# Antibody variants against a winged helix-turn-helix DNA-binding domain

Target, a winged helix-turn-helix DNA-binding domain: MNRSLIKKLWKLGDKQFIDYALSCARLTLRERETVQYLLFDGLTQEQAAEKMDISTRGLQGLWSCSVEKILLVPGTIPYINSL

Starting Fv, with heavy (HC) and light (LC) chains each numbered sequentially: VH: QVQLVQSGAEVKKPGASVKVSCKASGYSFTNLVISWVRQAPGQGLEWMGVILPIGYTFYAQKLQGRVTMTTDTSTSTAYMELRSLRSDDTAVYYCARLEETYFDVWGQGTTVTVSS VL: DIQMTQSPSSLSASVGDRVTITCRASEDVYKYFSWYQQKPGKAPKLLIYATSSLQTGVPSRFSGSGSGTDFTLTISSLQPEDFATYYCQQYLSDSTFGQGTKLEIK

The predicted pose of the binder on its target:
Amino acid sequence: MNRSLIKKLWKLGDKQFIDYALSCARLTLRERETVQYLLFDGLTQEQAAEKMDISTRGLQGLWSCSVEKILLVPGTIPYINSL
Amino acid sequence: QVQLVQSGAEVKKPGASVKVSCKASGYSFTNLVISWVRQAPGQGLEWMGVILPIGYTFYAQKLQGRVTMTTDTSTSTAYMELRSLRSDDTAVYYCARLEETYFDVWGQGTTVTVSS
Amino acid sequence: DIQMTQSPSSLSASVGDRVTITCRASEDVYKYFSWYQQKPGKAPKLLIYATSSLQTGVPSRFSGSGSGTDFTLTISSLQPEDFATYYCQQYLSDSTFGQGTKLEIK
Repeated sequence: MNRSLIKKLWKLGDKQFIDYALSCARLTLRERETVQYLLFDGLTQEQAAEKMDISTRGLQGLWSCSVEKILLVPGTIPYINSL
Repeated sequence: QVQLVQSGAEVKKPGASVKVSCKASGYSFTNLVISWVRQAPGQGLEWMGVILPIGYTFYAQKLQGRVTMTTDTSTSTAYMELRSLRSDDTAVYYCARLEETYFDVWGQGTTVTVSS
Repeated sequence: DIQMTQSPSSLSASVGDRVTITCRASEDVYKYFSWYQQKPGKAPKLLIYATSSLQTGVPSRFSGSGSGTDFTLTISSLQPEDFATYYCQQYLSDSTFGQGTKLEIK
């Protein structure tokens, strides 16, 4: 559910909204790096974990936290679902 | 900490417009997401719409075309304007802060009476 | 629009009773579901968010449960200050509220 919502948000390509969401989400440096690889660069989880020199399980944890933080930015879920 | 203080009661005739203000304090207005909810006498709560800090607005389908929500960051104030008023627009109008998907801080309400 | 149907519309109960109010959504709202309390002449007050999370300052006798389309607010031991109207709310798309449940003293 959450992963399909975040992918829908990125696929819409609304840069103004994405910038708003990222500015509010308070991602850690590693979480922001995870978002870069998986949502902007289109890497697989395995490829991202390799680039970050961590386990795939560790990457999945960062990804899960990142998705939750972004989606809970006020207005994000209503915005995604209003389209 | 966050407080929302609304403008005073209004009496209007059918066909007129009303603009209700909602002043925020105790929080950075630049990150504040404001929704408006109304309640007709003896009735339940009706969501009207939401305005995001970046100026994006989403209105209830029933009200689309009659409502405009704006903000003024210099005064930390959100506004809701409802046009072409009808008697069934008589209600208490609330502003509320949207936190995630719920409303955790509410204004005191503004009574708008539409009567001939 | 997602319709929210509360049951019952009104309820009479005594101090100390266990009270249960239910709300059914017309489609899956996941956990994006909340409960509010409103006393006459006052703005609504958030009680429960994300289905079961207790808002700060709300007494622990209030609890929320449910998933998908069926949700429940429970007051474990009713107090005099709990006589009010209760609303459920979803915000998956355009937000909608239930029609309310008025809880009266018996």

Every structure and binding effect described here was predicted by computation, not measured.

## HC F to Y at position 58, L to Y at position 98; LC Y to F at position 32, L to K at position 92

HC F58 lay against target Y79 and S82, and HC L98 grazed P74 and G75. LC Y32 hydrogen-bonded to target N2 and contacted I77, while the LC L92 backbone hydrogen-bonded to N81. The variant greatly underperformed the starting baseline in silico. No reliable pose emerged, and the four swaps could not be judged separately.

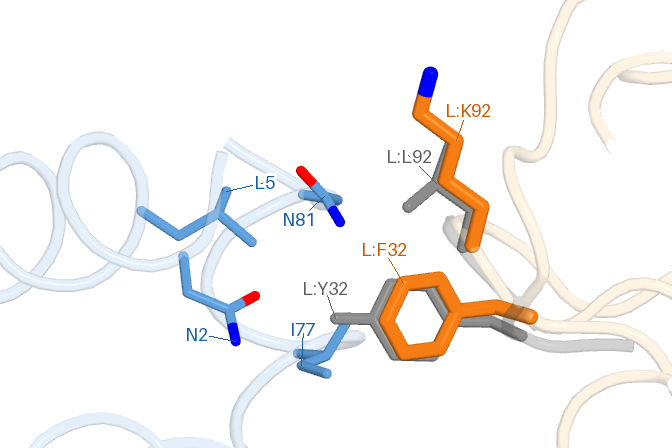
LC Y to F at position 32 and L to K at position 92, overlaid on the baseline pose near target N2, I77 and N81, with old side chains gray, new ones orange and target residues blue. These views use one predicted model apiece and draw its polar contacts as dashes; the text goes by what most predictions agree on, which may be fewer bonds.

## HC Y to L at position 56, E to L at position 100; LC Y to R at position 91, S to L at position 93

HC Y56, in CDR-H2, hydrogen-bonded to target D14 and Q16 and also packed against F17 and Y79. HC E100 contacted target L72, LC Y91 covered P78, and LC S93 brushed N81. Predicted binding was sharply reduced, and the pose was uncertain. Leucine cannot make tyrosine's side-chain hydrogen bonds, one possible cause among several.

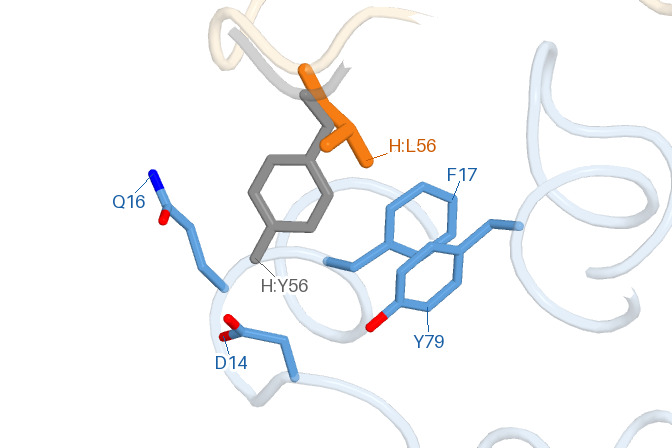
HC Y to L at position 56, with target D14, Q16, F17 and Y79.

## HC F to G at position 58, L to Y at position 98; LC Y to F at position 30, Y to D at position 32

HC F58 met target Y79 and S82, with HC L98 skimming P74 and G75. In CDR-L1, LC Y30 rested on target M1 and LC Y32 engaged N2 and I77. This was a much poorer predicted binder, with no dependable pose. Removing two contacting rings may have cost too much packing.

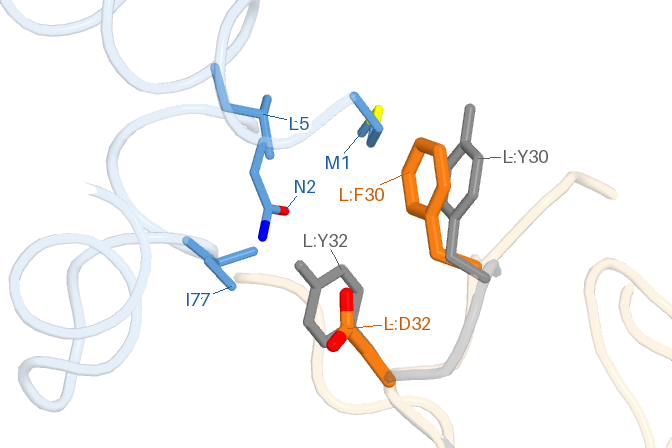
LC Y to D at position 32 and Y to F at position 30, overlaid on the baseline pose near target M1, N2 and I77.

## HC I to E at position 54

HC I54, in CDR-H2, sat against the helical target residues F17 and Y20. The variant ranked far lower and could not be placed with confidence. Glutamate probably suited this aromatic patch badly, since covering a carboxylate strips away its water without supplying a compensating charge.

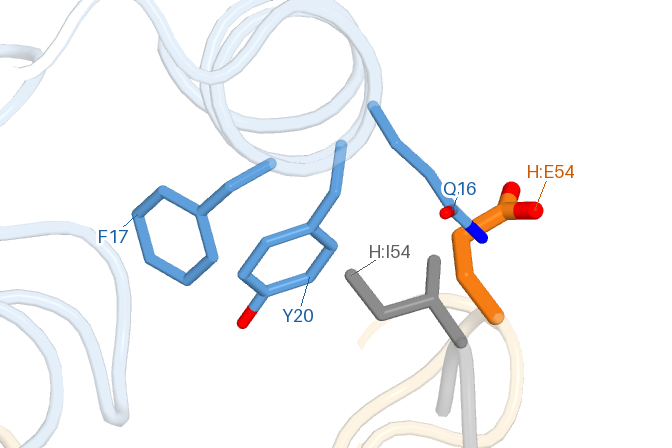
HC I to E at position 54, with target Q16, F17 and Y20.

## HC E to A at position 99, T to V at position 101; LC S to T at position 93, D to N at position 94

These CDR3 residues were peripheral. HC E99 grazed target P74, HC T101 grazed I77, LC S93 brushed N81, and LC D94 had no lasting contact. The variant outperformed the baseline in silico and replaced it.

HC V101 now packed against target L72, and the unchanged HC V50 reached P78. HC A99 still only skimmed P74, while LC T93 lightly met I77 and N81, and LC N94 brushed N81. Valine has a methyl in place of threonine's hydroxyl, which plausibly suited the leucine, although removing two negative charges may also have mattered.

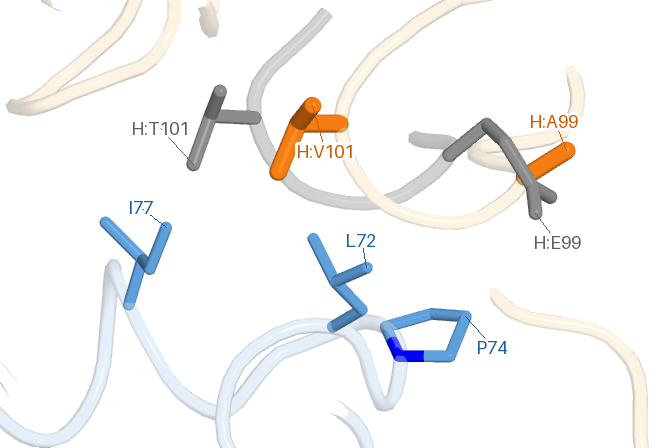
HC T to V at position 101 and E to A at position 99, with target L72, P74 and I77.

## HC Y to W at position 56, F to K at position 58; LC L to A at position 92

In the new baseline, HC Y56 still bonded to target D14 and Q16, HC F58 spanned P78, Y79 and S82, and LC L92 lightly touched I77 and N81. The variant was predicted to bind much more weakly.

HC W56 lay against target P78, Y79 and S82, without the tyrosine's hydrogen bonds, and HC K58 only grazed S82. The LC A92 backbone bonded to N81. The disrupted CDR-H2 contacts seemed the likeliest explanation.

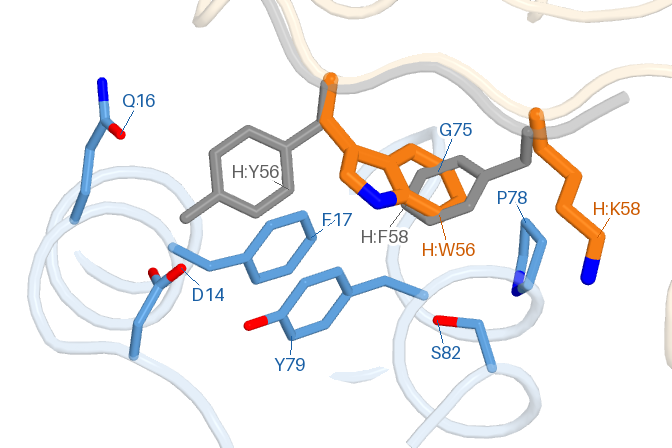
HC Y to W at position 56 and F to K at position 58, with target D14, Q16, F17, P78, Y79 and S82.

## HC F to Q at position 58

The HC F58 ring covered target P78, Y79 and S82, all in a helix. With this swap alone, predicted binding was greatly reduced and no credible pose remained. A flexible, polar amide presumably could not replace a flat, nonpolar surface against proline and tyrosine.

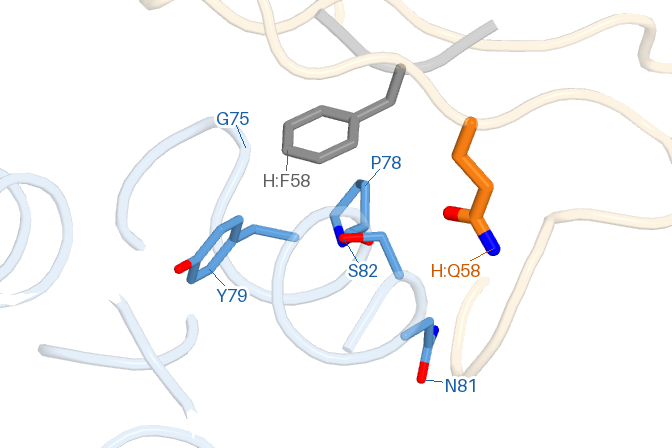
HC F to Q at position 58, with target P78, Y79 and S82.

## HC E to I at position 100, V to L at position 101; LC K to N at position 31, Y to M at position 32

HC E100, HC V101 and LC Y32 all converged on target L72, and LC K31 formed a salt bridge with E68. The variant ranked far below the baseline, with its pose unresolved. Asparagine could not preserve the charge pair, and three reshaped side chains may have fitted poorly around L72 despite being hydrophobic.

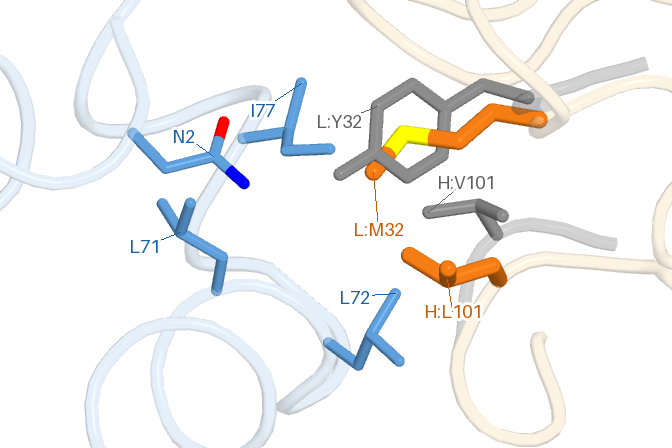
LC Y to M at position 32 and HC V to L at position 101, overlaid on the baseline pose near target N2, L71, L72 and I77.

## HC Y to W at position 56

HC Y56 combined hydrogen bonds to target D14 and Q16 with packing on F17 and Y79. The lone swap gave a far poorer predicted binder, lacking a trustworthy pose. Aromatic character was apparently not enough: tryptophan is bulkier and has no hydroxyl, so it probably could not reproduce that fit.

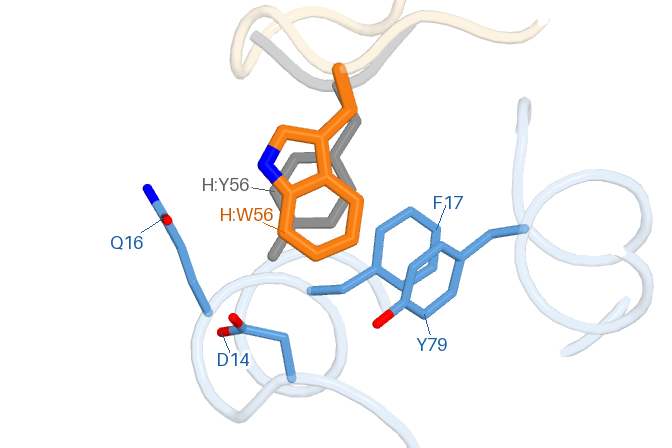
HC Y to W at position 56, with target D14, Q16, F17 and Y79.

## HC L to T at position 52, V to A at position 101; LC T to D at position 93

HC L52 contacted target F17 and G75, HC V101 rested on L72, and LC T93 skimmed I77 and N81. In silico, the variant underperformed by a wide margin.

HC T52 met target Y20 instead, HC A101 scarcely reached L72, and LC D93 remained peripheral. HC V50 lost P78, and HC Y56 lost its packing on D14 and its bond to Q16. Shrinking two hydrophobic side chains may have loosened their neighbours too.

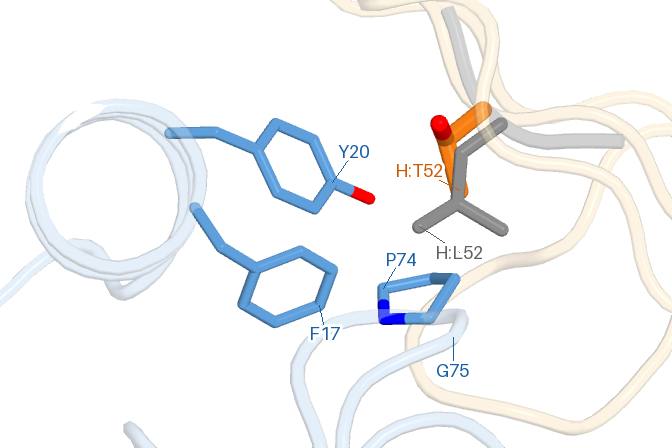
HC L to T at position 52, with target F17, Y20 and G75.

## HC V to F at position 33, L to A at position 52, E to Q at position 100; LC T to S at position 93

HC V33, in CDR-H1, lay on target P74 beside the HC L52 contact with F17 and G75. HC E100 met L72, and LC T93 brushed I77 and N81. The variant ranked much lower.

The pose shifted, with HC F33 reaching target Y20 as well as P74 and HC F58 gaining G75. HC A52 had no stable contact, while HC Q100 and LC S93 made only glancing ones. HC I54 lost F17, and both HC V50 and LC Y91 lost P78. Adding bulk at one site while removing it nearby may have displaced the binder.

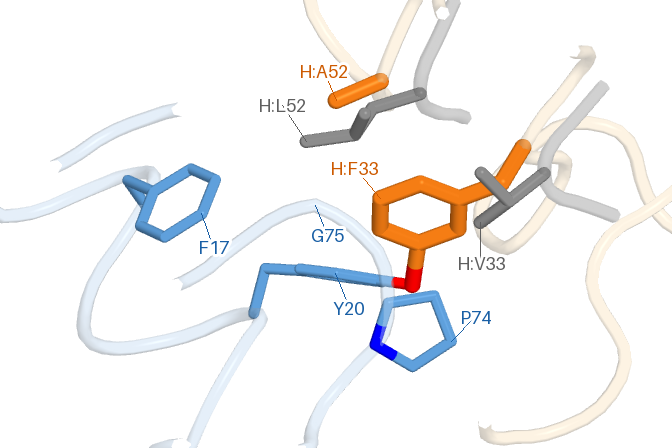
HC V to F at position 33 and L to A at position 52, with target F17, Y20, P74 and G75.

## LC Y to F at position 91

LC Y91, in CDR-L3, packed its ring against target P78. Predicted binding was improved, and this variant became the baseline. LC F91 kept the same contact, so the contacts did not explain the gain. Dropping the hydroxyl may have spared a polar group an unfavorable nonpolar environment.

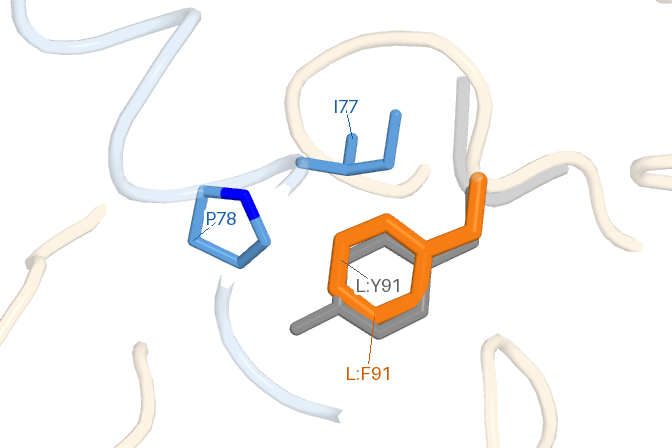
LC Y to F at position 91, with target I77 and P78.

## LC Y to E at position 30, F to L at position 33, T to S at position 93

LC Y30 rested on target M1, LC F33 had no persistent target contact, and LC T93 grazed I77 and N81. The variant was predicted to bind more tightly and was carried forward as the baseline.

LC E30 hydrogen-bonded to the backbone of target M1 and formed a salt bridge with R3. The unchanged LC Y32 gained packing on M1 and a hydrogen bond to E68. LC L33 stayed off the target, and LC S93 just brushed N81. Pairing a carboxylate with the basic N-terminal region was a plausible source of the gain, though that swap was never tested alone.

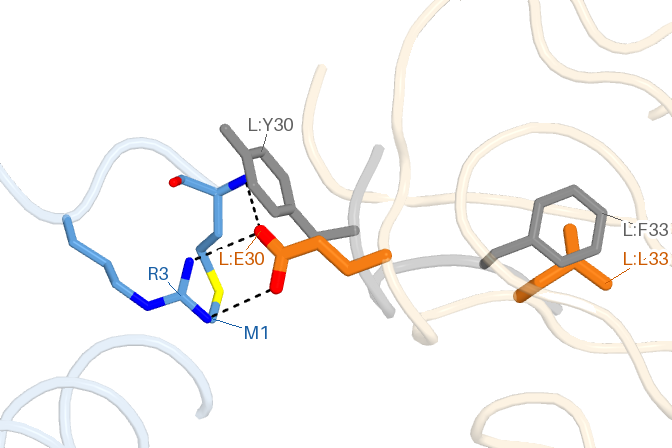
LC Y to E at position 30 and F to L at position 33, with target M1 and R3.

## HC V to P at position 33, I to H at position 54, Y to M at position 56; LC S to I at position 93

HC V33 contacted target P74. HC I54 packed against Q16, F17 and Y20, with a backbone hydrogen bond to Q16. HC Y56 retained its bonds to D14 and Q16, and LC S93 skimmed N81. Predicted binding was heavily reduced, and no convincing pose was found. The result was consistent with the sensitivity of HC positions 54 and 56 to single swaps.

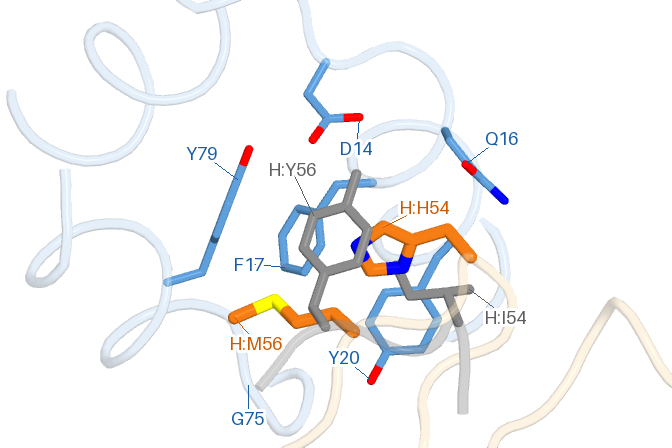
HC Y to M at position 56 and I to H at position 54, with target D14, Q16, F17, Y20 and Y79.

## HC P to G at position 53, F to W at position 58; LC F to L at position 91, L to F at position 92

HC P53 lay on target Y20, HC F58 covered P78, Y79 and S82, and LC F91 met P78. LC L92 contacted M1 and bonded to N81 through its backbone. The variant greatly underperformed in silico.

HC W58 kept the same partners, and LC F92 both bonded to and packed against target N81. However, HC G53 lost Y20, LC L91 only grazed I77 and P78, HC V50 left P78, and HC I54 let go of Q16. These losses probably outweighed new packing by LC E30 on M1 and LC Y32 on I77.

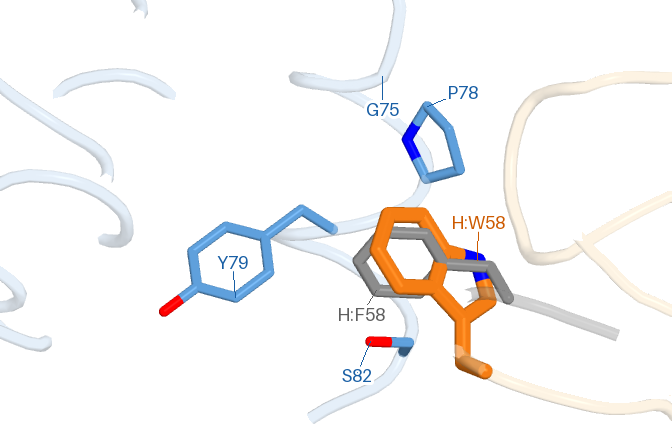
HC F to W at position 58, with target P78, Y79 and S82.

## The final design and what the target wants

The best design was the last baseline, which ranked far higher than the start and had a confidently predicted interface. It carried HC A99 and V101 with LC E30, L33, F91 and N94, while LC position 93 had returned to serine.

Final sequence: VH: QVQLVQSGAEVKKPGASVKVSCKASGYSFTNLVISWVRQAPGQGLEWMGVILPIGYTFYAQKLQGRVTMTTDTSTSTAYMELRSLRSDDTAVYYCARLAEVYFDVWGQGTTVTVSS VL: DIQMTQSPSSLSASVGDRVTITCRASEDVEKYLSWYQQKPGKAPKLLIYATSSLQTGVPSRFSGSGSGTDFTLTISSLQPEDFATYYCQQFLSNSTFGQGTKLEIK

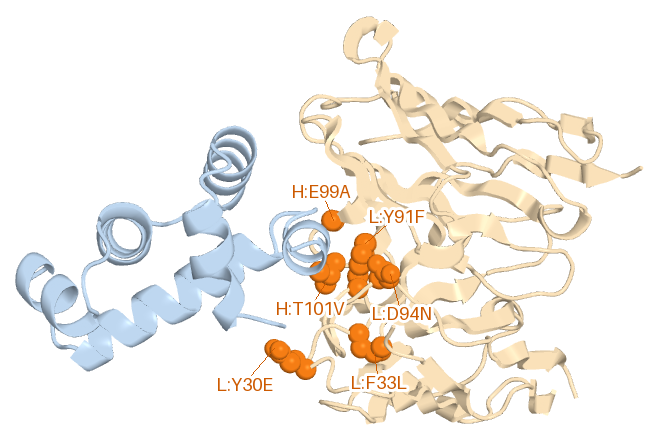
The final complex, with the target pale blue, the binder pale orange and side chains that differ from the start as orange spheres.

The predictions favored keeping CDR-H2 intact. Single swaps supported a nonpolar HC I54 against target F17 and Y20, HC Y56 for packing and hydrogen bonds at D14 and Q16, and the HC F58 ring over P78, Y79 and S82. HC L52 and P53 completed the packing on target F17, G75 and Y20.

Elsewhere they favored phenylalanine over tyrosine at LC position 91, joining HC V50 on target P78. Modest hydrophobic side chains, HC V33 and L98, covered P74, while HC E100 and V101 met L72. At the polar edge, LC E30 paired with target R3, LC Y32 bonded to E68, and the LC L92 backbone bonded to N81. Support for HC V101 and LC E30 came only from combined swaps.

The predictions argued against glutamate at HC position 54, tryptophan at 56 and glutamine at 58. Less directly, they discouraged shrinking the side chains that covered the target's nonpolar patches.